Our target was a type II toxin-antitoxin system PemK/MazF family toxin.

Here is its sequence: MGGILKIASLINPLQKEIVLLPYPFSDLENRKVRPAIIISNNPFNKKSHDCIAIPMTSVIKEIPFSVLVSQQDLSAGKLLKISRVRVDKIFSVEKRLILKKVGILNNQAFEKIKLVLDKIF

And here is the minibinder we started from: NEIEVERTEEEDRILREAYARYQRENPGMPIDSLDDFILERAAGFADEPPDSPEAIAIREIMKRFLQ

Folding the sequences together gives this model.
Amino acid sequence: MGGILKIASLINPLQKEIVLLPYPFSDLENRKVRPAIIISNNPFNKKSHDCIAIPMTSVIKEIPFSVLVSQQDLSAGKLLKISRVRVDKIFSVEKRLILKKVGILNNQAFEKIKLVLDKIF
Amino acid sequence: NEIEVERTEEEDRILREAYARYQRENPGMPIDSLDDFILERAAGFADEPPDSPEAIAIREIMKRFLQ
């Protein structure tokens, strides 16, 4: 037996955190582990089985309703690749699917995301 | 509660070697464990996966996890 990958399943996310979780992309059943930003506030995250997140992609070309995020935009943690935050792809997800916290956005970057969200709603 | 996914001996060997190489090449951005490395690399490979033995091993492990 070579080894065992162990994944913690009891993570309570905070607003502005970047987490890894499995979620579908364009096809219905093809989930992959991808980063996402938690946008739901801390009281919501504590109370609900779910949280509200926005997916991130390493496809960096210009995309409407997206925000480019790099390591400079984190107040803590690591971002392996420059990424685009697809604000138009906002989704709800069960907290039990969160595999790991990887970082947290600084306030300036989070405000940019909120401004884009305001343009959609 | 923890979710456990087996790695074959070959997958384990490939991934331990890739992790060691990553740590040598990225001393300013170390990753704390092999498990973290696997998850972070899986996320990094999601959109544009390479054909390397590392990427293949990660895809097989994630396929078992996501089933």

Every structure and binding outcome that follows was predicted by computer, not measured.

The first candidate carried the binder mutation E4Y, and the prediction classed it as affinity-neutral. On the binder's strand, glutamate and tyrosine alike lay against the target's I4 and K6, which suggested that the negative charge mattered little. The starting design remained our baseline, the best so far, on which each new candidate was built.

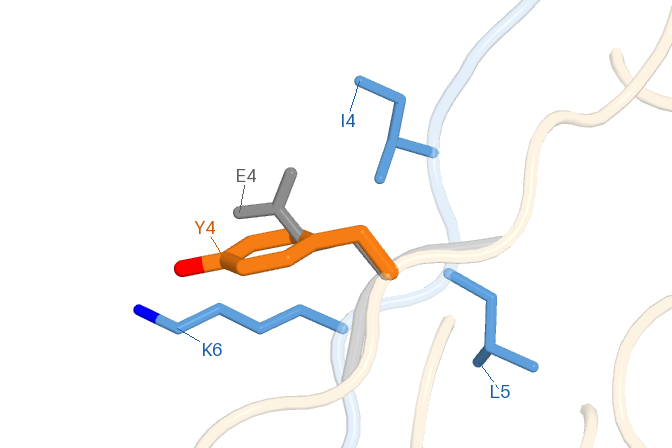
E4Y, with the old side chain in gray, the new one in orange, and target I4, L5 and K6 in blue. These views use one predicted model apiece and draw its polar contacts as dashes; the discussion ignores those that don't recur across predictions.

N1P+R7V+Y22W was flagged as probably looser than the baseline in the model. Proline kept the binder's hydrogen bonds to target S9 and added contact with L10. On the strand, valine lost arginine's bonds to the target backbone at G2 and I4, and in the first helix, tryptophan gave up a faint contact with target L80. The lost bonds were a plausible cause, but no mutation was isolated.

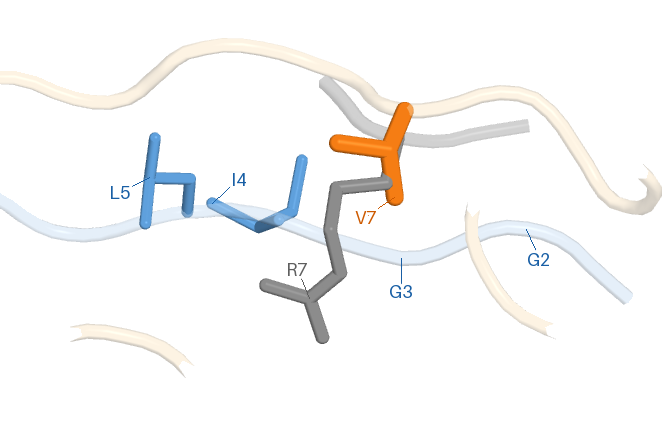
R7V beside target G2, G3, I4 and L5.

D47K was predicted to strongly disfavor complex formation. This loop aspartate had formed a salt bridge with the target's R34 and hydrogen bonds with its T57 and S58. With lysine, the binder could not be placed reliably, presumably because a positive charge suited neither the arginine nor those hydrogen-bond donors.

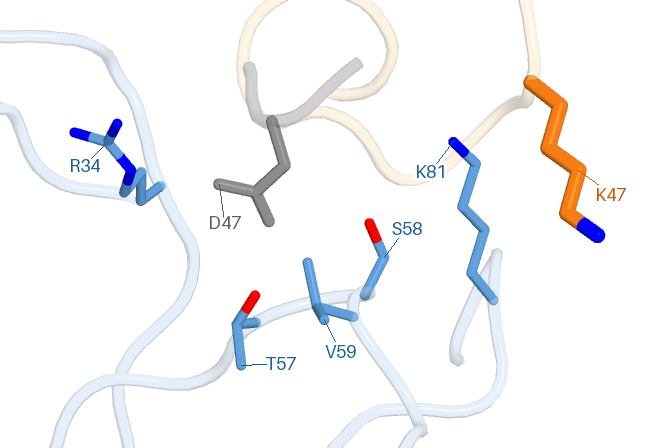
D47K, laid onto the earlier design's pose, near target R34, T57 and S58.

For N1Q, the computed verdict was affinity-neutral. The binder's first residue lost a hydrogen bond to target S9 but kept the one between their backbones, which apparently did not require asparagine.

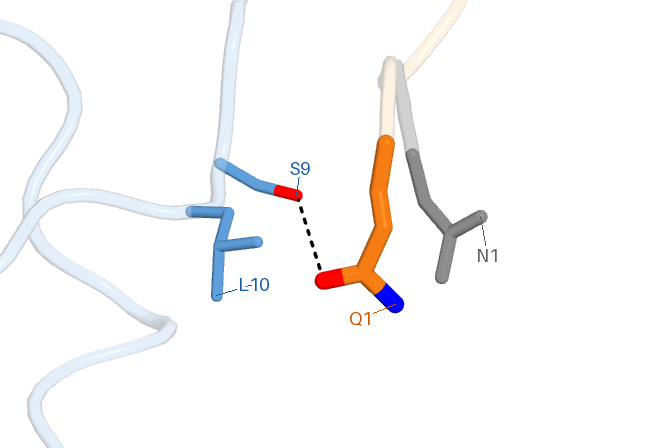
N1Q beside target S9 and L10.

R7V+I31V+A46L drew a flag for looser predicted binding. In the baseline, binder R7 had bonded to the target backbone from G2 to I4, while in the loops I31 had grazed target K78 and A46 had rested on target K32. The new arrangement was too uncertain to read. R7V had now appeared in two setbacks, though never alone.

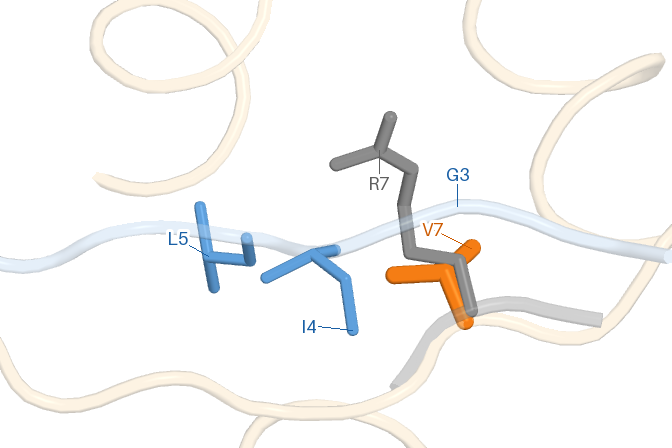
R7V with target G3, I4 and L5.

D12E+M29L+I38L likely left complex formation unaffected, according to the model. Binder helix positions 12 and 38 still met target G2 and L5, respectively, while loop position 29 drew back from target K78. These conservative swaps preserved charge or hydrophobic character, which may be why they were tolerated. They were not carried forward.

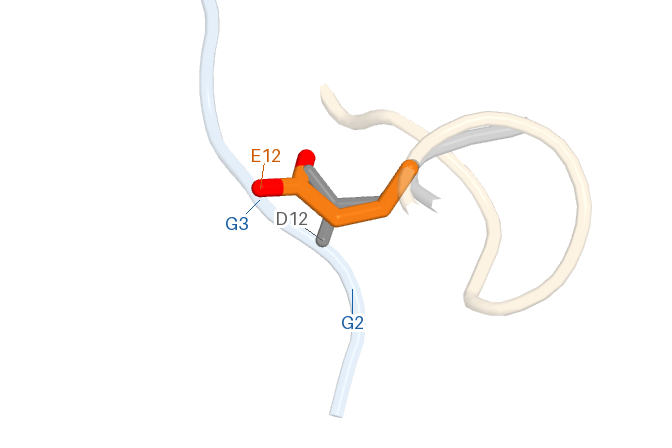
D12E next to target G2 and G3.

M62L was classed as reducing predicted affinity. In the binder's third helix, methionine had only brushed target L5 and V33, and leucine sat more firmly on V33. Elsewhere, binder L39 lost target I7 while binder I61 gained target L5, among other shifts. These mixed changes did not explain the decline.

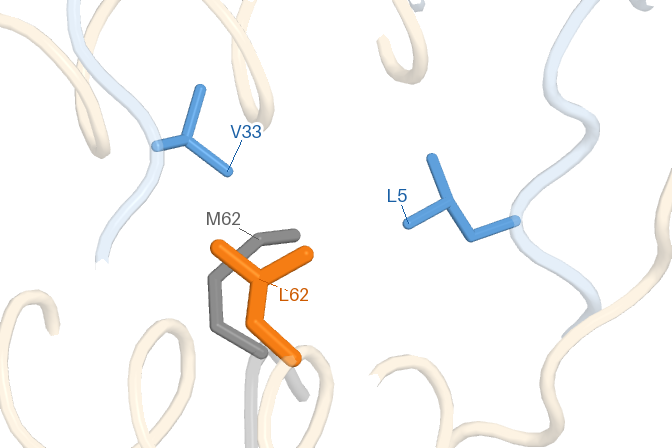
M62L near target L5 and V33.

F65H was flagged as probably a looser binder in the prediction. This third-helix phenylalanine had nestled against the target's I7 and L99, and histidine yielded no dependable structure. Its smaller, more polar ring was presumably a poor partner for those hydrocarbon side chains.

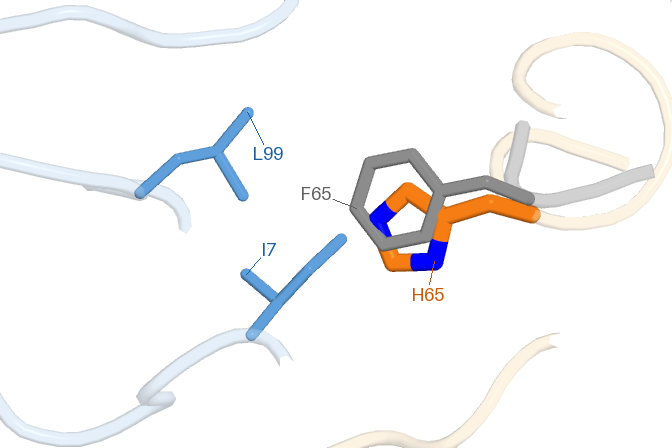
F65H with target I7 and L99.

R7A+F65V+L66G was expected to disfavor complex formation heavily. Each mutation shortened an interface side chain: the strand arginine that bonded to target I4, the phenylalanine on target I7 and L99, and the neighboring leucine on target P22 and R31. The model could not settle on a complex. Lost packing seemed a likely cause, though the blame could not be divided.

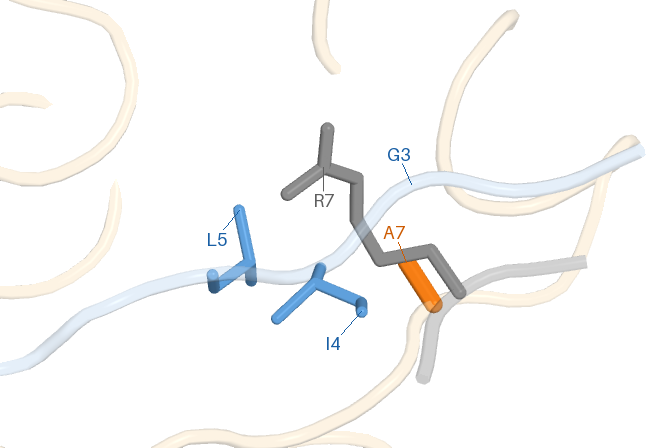
R7A beside target G3, I4 and L5.

For D12Y+I31D+D47V, the computed verdict was sharply affinity-reducing. The mutations put a bulky ring where the binder met target G2, a charge near target K78, and a hydrophobic group in place of the aspartate paired with target R34. No trustworthy placement emerged. Given D47K, losing that aspartate was a reasonable suspect.

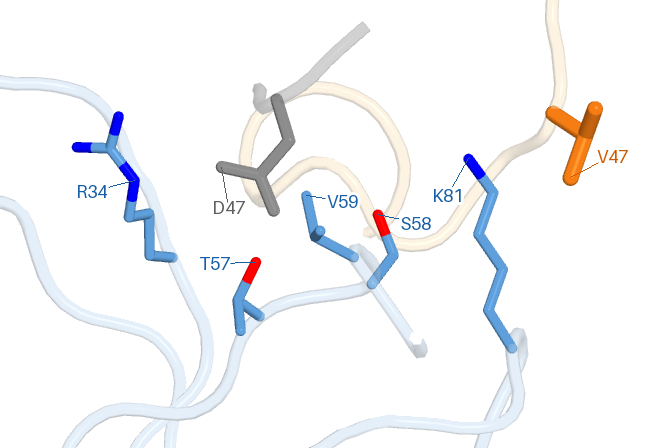
D47V, laid onto the earlier design's pose, near target R34, T57 and S58.

L66W drew a flag for much looser predicted binding. Near the end of the third helix, leucine had fitted against target P22 and R31, with a backbone hydrogen bond to R31. Tryptophan may have been too large for that space, although the binder's position was too doubtful to confirm it.

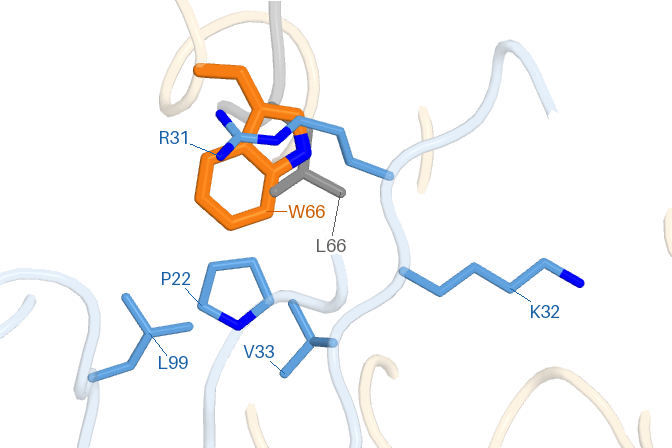
L66W among target P22, R31, K32, V33 and L99.

F65I likely disfavored complex formation, as modelled. Isoleucine kept contact with target I7 and picked up L5, but no longer reached L99. Hydrophobicity alone thus seemed insufficient, and phenylalanine's size and flat shape probably mattered too.

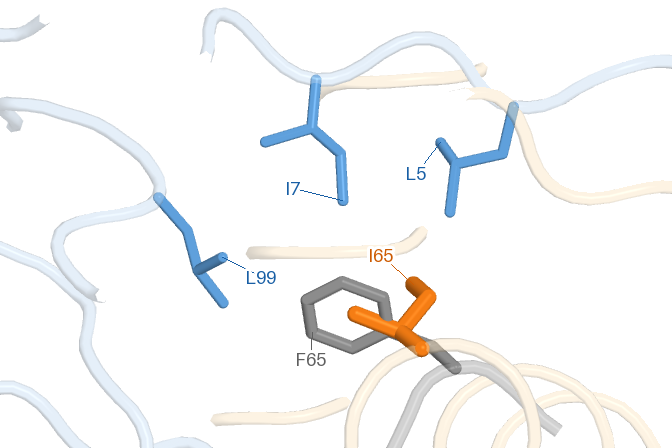
F65I with target L5, I7 and L99.

G44M was classed as enhancing predicted affinity. In the binder's second helix, glycine had offered only a backbone hydrogen bond to target K81. Methionine kept that bond and laid its side chain against the target's L80 and K81, plausibly covering nonpolar surface that glycine had left open. This candidate became the baseline.

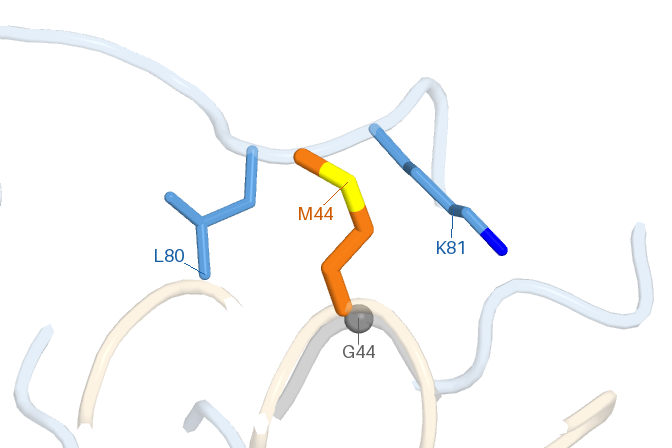
G44M beside target L80 and K81.

F65K was flagged as probably far looser than that new baseline in the model. Lysine still touched target I7 but lost L99. As with isoleucine, part of the hydrophobic patch went uncovered, and placing a charge there presumably added a further cost.

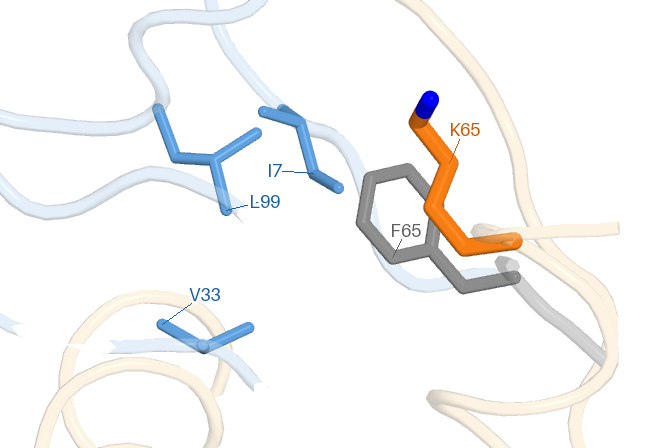
F65K near target I7, V33 and L99.

E4Y+E40M+R59E was predicted to strongly favor complex formation. In the second helix, E40 had formed salt bridges with target K78 and K100. Methionine gave those up, stayed against the target's L80 and K100, and reached V102. Binder Y22 also gained target L80, and binder M29 gained target Q71, while binder M44 let go of target K81.

Tyrosine at position 4 kept the same neighbors and had been neutral alone, and position 59, in the third helix, had no stable target contact either way. That made hydrophobic packing by M40 the likeliest explanation, though E40M was never tested by itself. All three mutations joined G44M in the baseline.

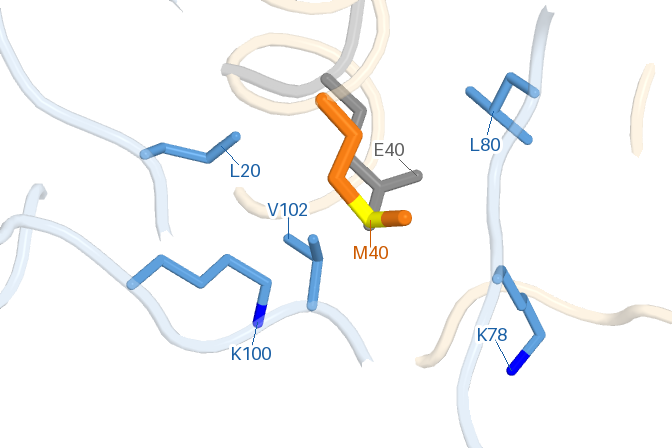
E40M among target L20, K78, L80, K100 and V102.

For E9W+D12Q+F45E, the computed verdict was affinity-reducing. In the first helix, tryptophan kept the contacts with target M1 and G2, and glutamine stayed on G2. In the second, glutamate only skimmed target K81, where phenylalanine had rested. Binder E48 also lost K81, and binder M44 shifted from target V102 toward S58 and K81. That rearrangement may have been the cost, and the baseline stood.

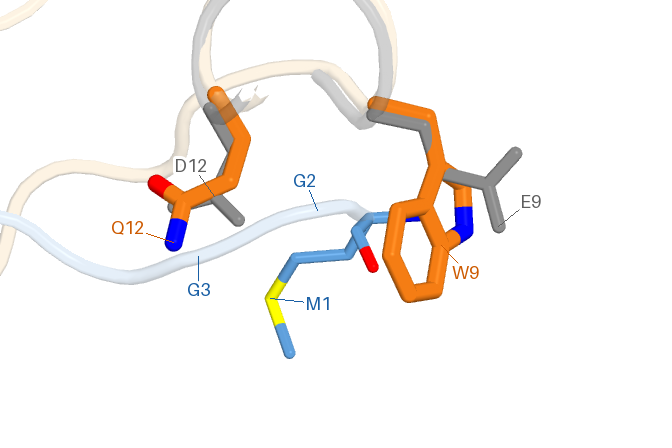
E9W+D12Q beside target M1, G2 and G3.

E6L+E9F+M40L drew a flag for looser predicted binding. Leucine on the strand gained contact with target M1 and I4, but phenylalanine lost glutamate's hydrogen bond to the M1 backbone. At binder position 40, leucine kept target L80 and V102 while losing K100, perhaps for lack of methionine's reach. Either loss could have contributed, and none of these mutations was kept.

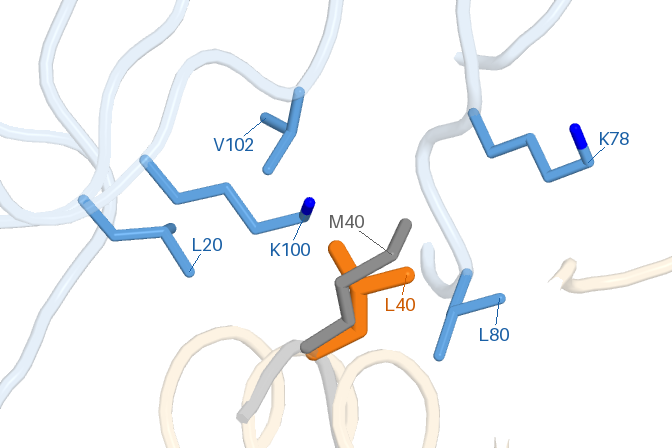
M40L among target L20, K78, L80, K100 and V102.

The best design therefore carried E4Y+E40M+G44M+R59E, and it was predicted to bind far better than the start.

Here is its sequence: NEIYVERTEEEDRILREAYARYQRENPGMPIDSLDDFILMRAAMFADEPPDSPEAIAIEEIMKRFLQ

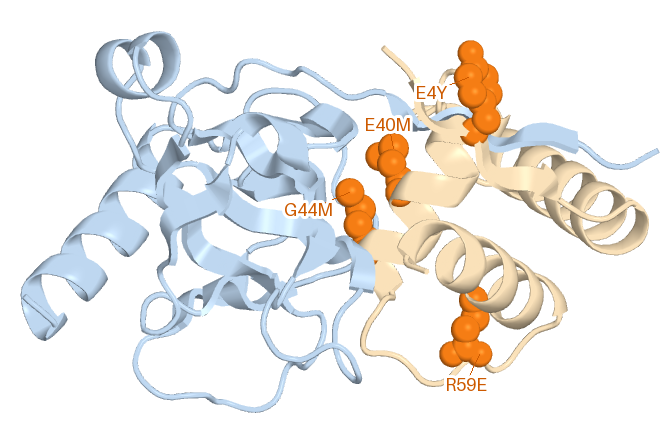
The whole final complex, with the target in pale blue, the binder in pale orange, and the side chains of E4Y+E40M+G44M+R59E as orange spheres.

So what did this target want from a binder? The predictions favored a strand whose backbone paired with the target's N-terminal stretch through binder positions 3, 5 and 7, helped by position 1 just ahead of it. Positions 1 and 4 tolerated the single swaps tried, whereas every candidate that replaced R7 fared worse, always alongside other mutations.

In the second helix, they favored long, flexible hydrophobic side chains facing the target's L80 and V102: methionine at 44, shown on its own, and probably methionine at 40. Just beyond, they favored aspartate at binder position 47, opposite target R34 and T57. In the third helix, they preferred phenylalanine at 65, spanning target I7 and L99, leucine at 66 against target R31, and methionine over leucine at 62.

The things to avoid, by these predictions, were a positive charge at 47 or 65, a smaller or more polar replacement for F65, and tryptophan's bulk at 66.